Nanobody design against a Cellulomonas STAS domain-containing protein

Target sequence: MTSLSAGDGAGLIRADHAAPHRLVMSGEVDLAVVSTLRRELGVDDDPVRLAQALDGVDEVDMTEVTFADSSALGVIGALVLARQRAGVAPLRVVGAGMPVRSVLEISGMAAFLDLR

Starting nanobody, numbered sequentially along the chain: EVQLVESGGGLVQPGGSLRLSCAASGRTSLLVKRGWFRQAPGQEREFVALINKRGDETDYSDSAKGRFTISRDNAKNTVYLQMNSLKPEDTGVYFCAATVLGDEEPHYWGQGTQVTVSS

All structures and binding effects here were predicted from computer models, not measured.

1. The candidate changed L to I at position 101 in the binder's CDR3. L101 had touched target R14, L37 and E40, with a backbone hydrogen bond to A15. The mutation was predicted to be deleterious. Isoleucine kept that bond and traded E40 for L41, and the contacts do not explain the decline.

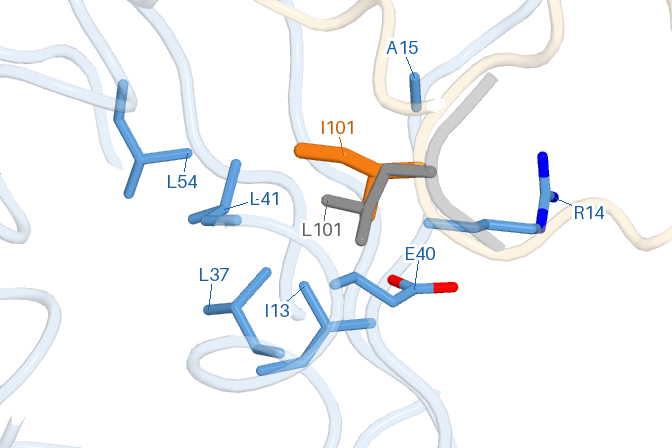
L to I at position 101 near target R14, A15, L37, E40 and L41, with the old side chain gray, the new one orange and target residues blue. These views use one predicted model apiece and draw its polar contacts as dashes; the discussion ignores those that don't recur across predictions.

2. Binder CDR1 received R to Q at position 27, S to L at 29 and L to F at 30. The old residues had respectively touched target P20, hydrogen-bonded to the D55 backbone and touched A15. By the model, this candidate was less likely to bind. Q27 added a hydrogen bond to target H21 and F30 reached L23 and V57, but L29 lost the D55 bond, a possible cost.

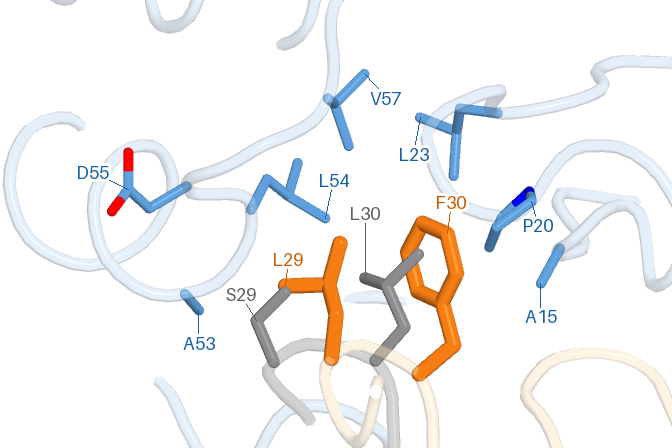
S to L at position 29 and L to F at 30, near target A15, L23, D55 and V57.

3. The binder mutations were R to W at position 27, V to N at 100 and L to W at 101. R27 had met target P20, V100 had met A15 and H17, and L101 had lain against R14, L37 and E40. The set was predicted to be very harmful. No reliable bound arrangement emerged, so the cause is uncertain, though tryptophan may have been too bulky.

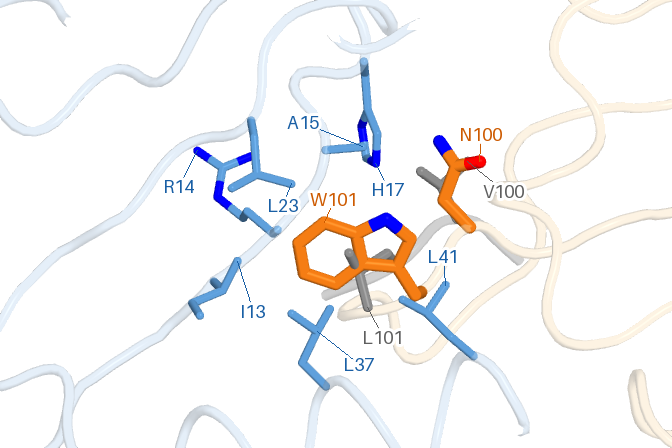
V to N at position 100 and L to W at 101, near target R14, A15, H17 and L37.

4. This candidate combined V to T at binder position 32, against target E40, with H to Y at 107, against target H17. The pair was predicted to be beneficial and became the best design so far. Both contacts persisted, and binder L101 also reached target L41. A hydroxyl may suit the acidic E40, and tyrosine offers H17 a broader ring, but neither mutation can be credited alone.

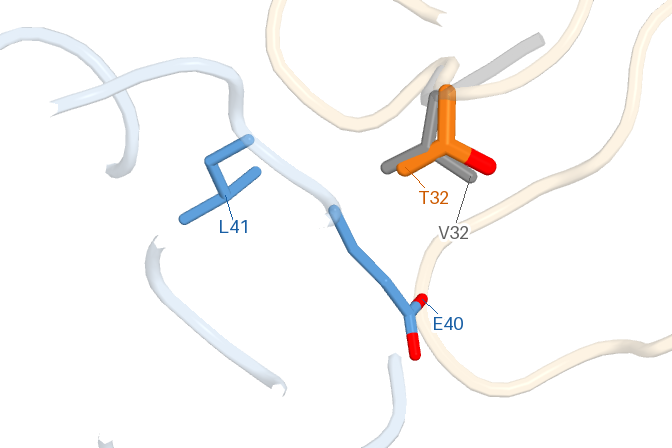
V to T at position 32, near target E40 and L41.

5. The binder took R to W at position 54 in CDR2 and V to Y at 100. R54 had touched target G42 and hydrogen-bonded to the V43 backbone, while V100 had touched H17. The model made binding much less likely. W54 spread to target R49, Q52 and A53, and Y100 to A15 and P20, but the V43 bond disappeared and binder K53 left target L41. The rings may have displaced a better fit.

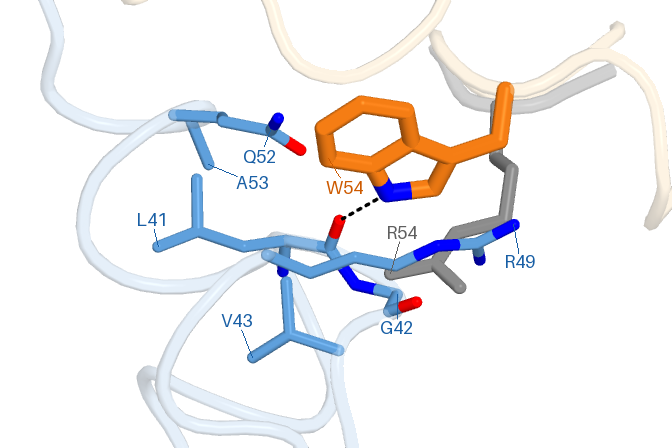
R to W at position 54 near target G42, V43, R49 and A53, with the old binder laid onto the new pose.

6. L to I at binder position 101 was tried on the best design so far, where leucine touched target R14, L37, E40 and L41. The prediction was that it was harmful. Isoleucine gained target I13 and L23 but left E40, and binder V100 lost target H17. Branching near the backbone may have shifted the loop.

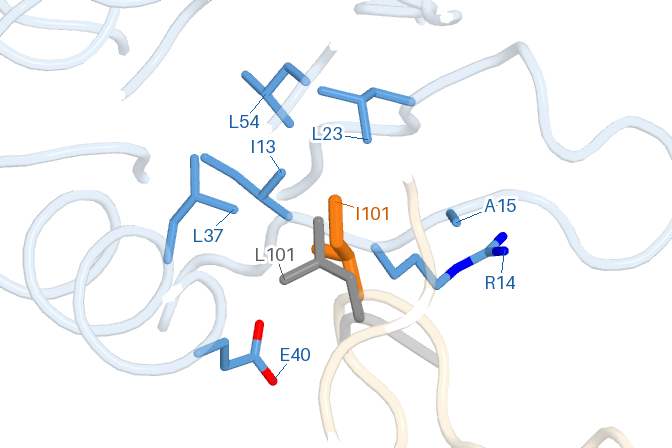
L to I at position 101, near target I13, R14, L23, L37 and E40.

7. Y to T at binder position 107 replaced the ring resting against target H17. This was predicted to be deleterious. Threonine still reached H17, but binder V100 no longer did, suggesting that the larger ring helped seat CDR3 there.

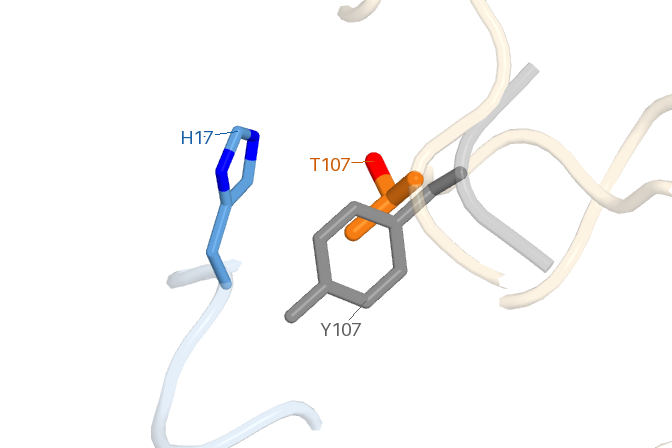
Y to T at position 107, beside target H17.

8. S to I at binder position 29 replaced the serine hydrogen-bonded to the target D55 backbone. The candidate was far less likely to bind, by the model. Isoleucine touched target D55, G56 and V57 without that bond, and binder L30 lost target L54. As with leucine in candidate 2, a hydrocarbon side chain probably left the backbone without a polar partner.

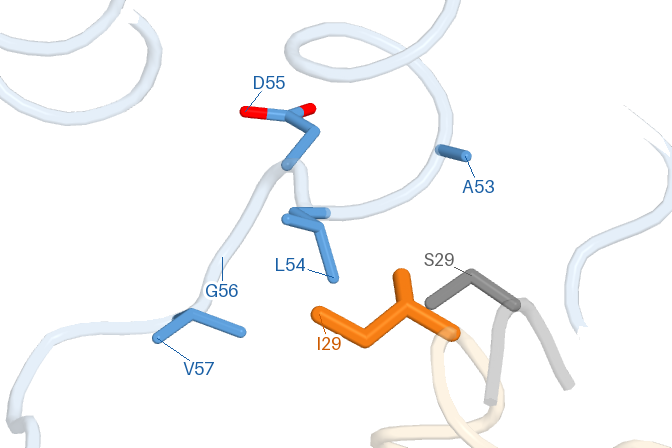
S to I at position 29, near target L54, D55, G56 and V57.

9. The binder changes were K to R at position 53, R to G at 54 and Y to N at 107. The old residues had met target L41, the G42–V43 loop and H17, respectively. Together the mutations were predicted to be strongly deleterious. R53 gained a hydrogen bond to the L41 backbone and N107 still touched H17, but G54 had no lasting contact. Releasing the target loop may have contributed.

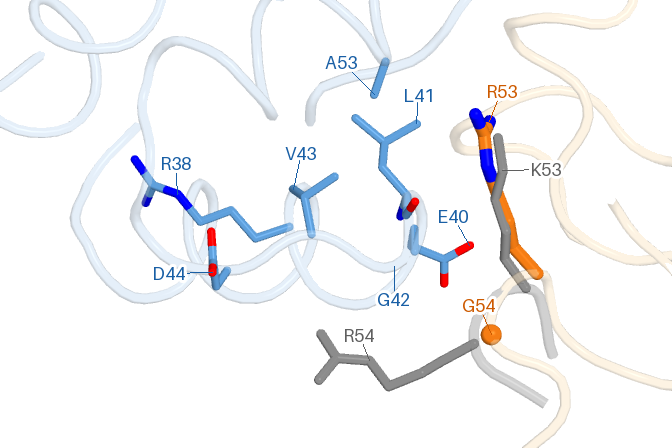
K to R at position 53 and R to G at 54, near target L41, G42 and V43.

10. L to F at binder position 30 came with G to Y at 102. L30 had lain against target L54 and V57, and the G102 backbone had hydrogen-bonded to E40. The pair was predicted to be very harmful, and the model could not place the binder reliably. Phenylalanine had been accommodated in candidate 2, which casts some suspicion on the loss of glycine's flexibility.

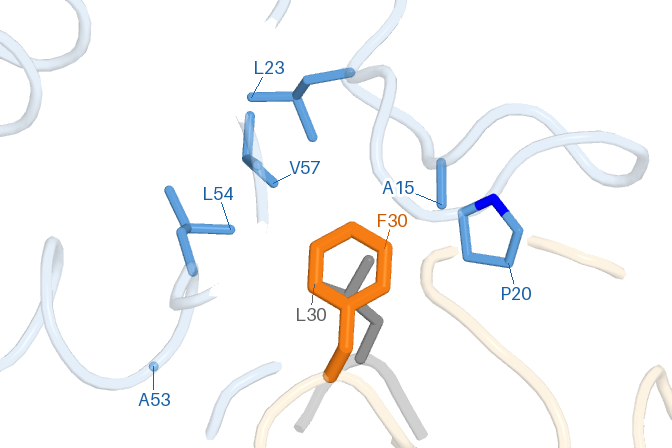
L to F at position 30, near target L54 and V57.

11. This candidate carried R to L at binder position 54, V to L at 100 and L to M at 101. R54 had held target G42 and V43, V100 had touched H17, and L101 had met R14, L37, E40 and L41. Binding became much less likely in the model. L100 added target A15 and M101 added I13 and L23, but leucine at 54 lost the V43 hydrogen bond, which may have outweighed those gains.

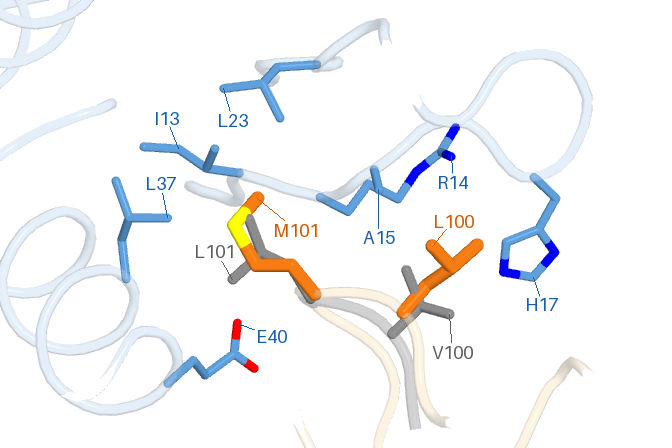
V to L at position 100 and L to M at 101, near target I13, A15, H17 and L23.

12. R to P at binder position 27 was paired with G to F at 102. R27 had hydrogen-bonded to the backbone of target P20 and G56, and G102 had bonded to E40. The predicted effect was severely deleterious. Proline only grazed target P20 and H21. F102 met I13, T36, L37 and E40, but its E40 bond vanished, as did the backbone bond from binder L101 to target A15, suggesting a displaced CDR3.

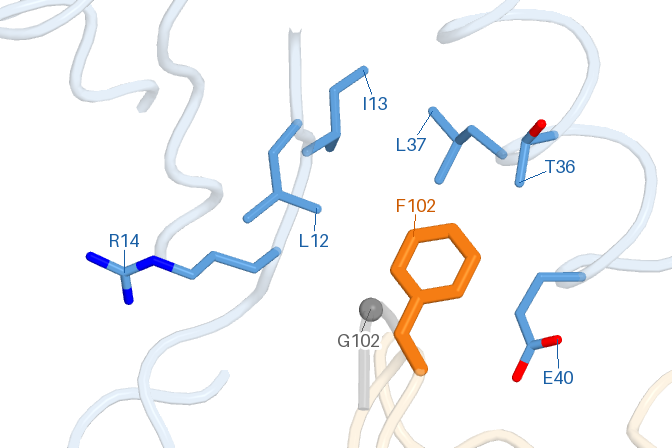
G to F at position 102, near target I13, T36, L37 and E40.

13. The binder received S to N at position 29, N to S at 52 and L to I at 101. S29 had bonded to the target D55 backbone, N52 had no stable contact, and L101 had touched R14, L37, E40 and L41. The combination was predicted to be helpful and became the best design so far. N29 hydrogen-bonded to the backbone of both A53 and D55, S52 stayed clear of the target, and I101 exchanged E40 for I13. Since isoleucine alone had fared worse, asparagine's longer polar reach is a plausible but untested explanation.

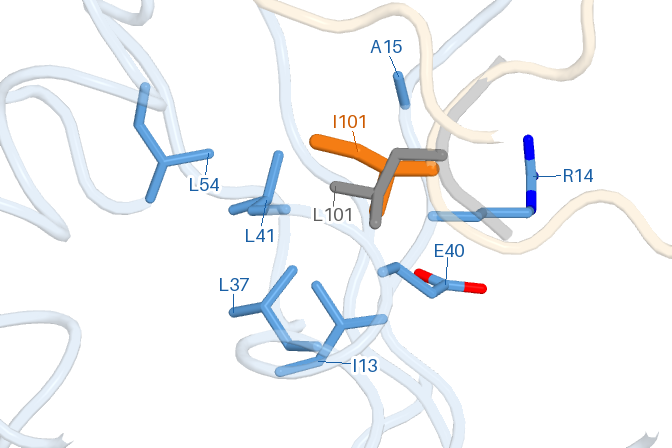
L to I at position 101, near target I13, R14, L37, E40 and L41.

14. The mutations were R to T at binder position 27 and S to V at 52. R27 had bonded to the target P20 backbone and touched H21 and G56, while S52 had no regular partner. By the model, the candidate was far less likely to bind. T27 merely brushed P20, V52 found no partner, and binder K53 lost target L41. Threonine was probably too short to replace arginine.

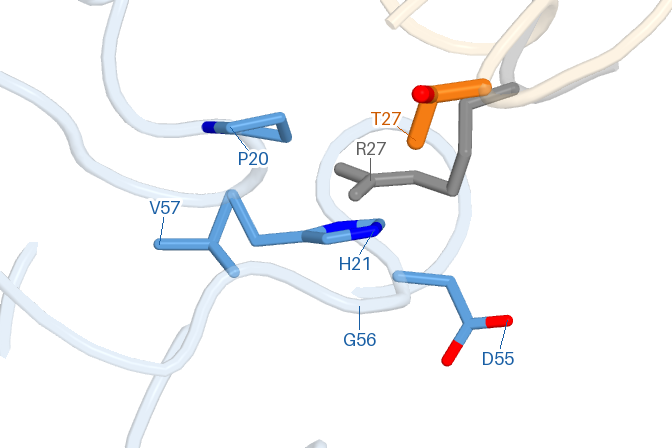
R to T at position 27, near target P20, H21 and G56.

15. V to I at binder position 100 lengthened a side chain that had only skimmed target A15 and H17. The mutation was predicted to be beneficial and was carried forward. I100 settled against target A15 and P20, while binder Y107 gained P20 and a hydrogen bond to the H17 backbone. The extra carbon probably filled a small nonpolar gap.

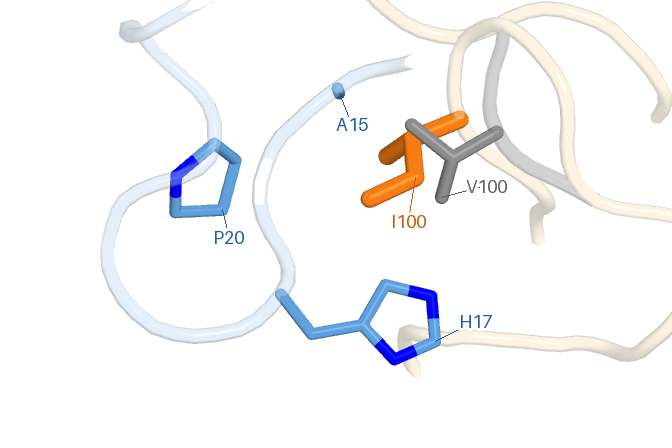
V to I at position 100, near target A15, H17 and P20.

16. Binder CDR3 took I to Y at position 100, G to V at 102 and D to Y at 103. I100 had touched target A15 and P20, G102 had hydrogen-bonded to E40, and D103 to H17. The model predicted a very harmful effect. Y100 shifted toward target D16 and H17, V102 touched I13 instead of bonding to E40, and Y103 lost contact. Binder Y107 also lost its H17 bond, so the added bulk probably disrupted the loop's polar contacts.

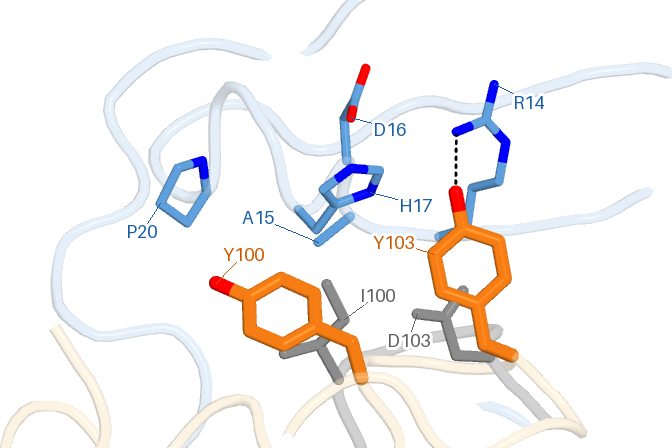
I to Y at position 100 and D to Y at 103, near target A15, D16, H17 and P20.

17. L to Y at binder position 30 replaced the leucine against target L54 and V57. It was predicted to be strongly deleterious. Tyrosine hydrogen-bonded to the target backbone at D55, G56 and V57, but binder I100 lost target P20, and I101 lost I13 and L37. The ring may have pried CDR3 away.

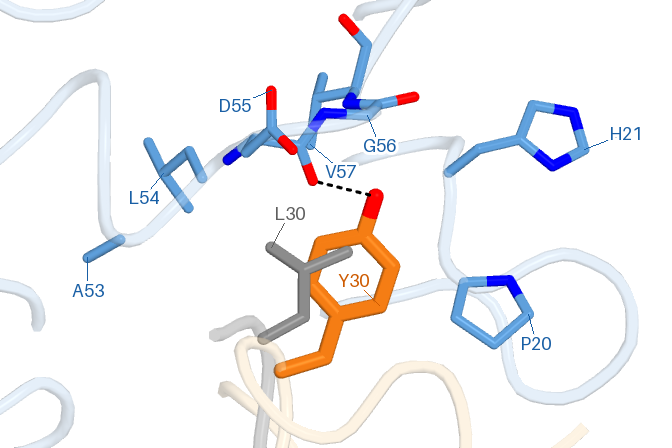
L to Y at position 30, near target P20, L54, D55, G56 and V57.

Candidate 15 was the best overall, retaining the mutations from candidates 4 and 13. It had a confidently modelled interface and was predicted to be far more likely to bind than the start.

Final design: EVQLVESGGGLVQPGGSLRLSCAASGRTNLLTKRGWFRQAPGQEREFVALISKRGDETDYSDSAKGRFTISRDNAKNTVYLQMNSLKPEDTGVYFCAATIIGDEEPYYWGQGTQVTVSS

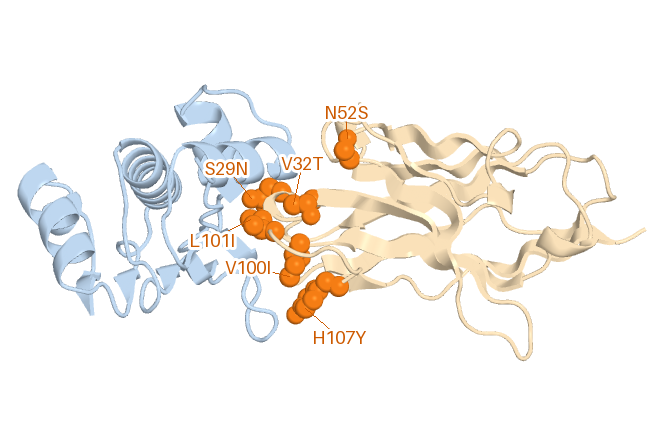
The final complex, with the target pale blue, the binder pale orange and side chains differing from the start as orange spheres.

The predictions favored aliphatic binder side chains at the nonpolar sites: leucine at 30 against target L54 and V57, isoleucine at 100 against A15 and P20, and leucine or isoleucine at 101 against L37 and L41, with its backbone bonded to A15. Isoleucine at 101 came out ahead only alongside other mutations.

Around these sites, they favored side chains able to hydrogen-bond. Binder N29 and R54 held exposed target backbone, R27 formed a salt bridge with target D55, and D103 and Y107 engaged target H17. Binder T32 and K53 rested against the target helix at E40 and L41, and the backbone of binder G102 bonded to E40.

The predictions argued against hydrocarbon side chains at binder position 29, aromatic rings at 30 and 100, and small residues at 107. Every candidate replacing binder R27, R54 or G102 also fared worse, although each carried other mutations. Extra contacts were generally not favored when they cost existing hydrogen bonds or loosened CDR3.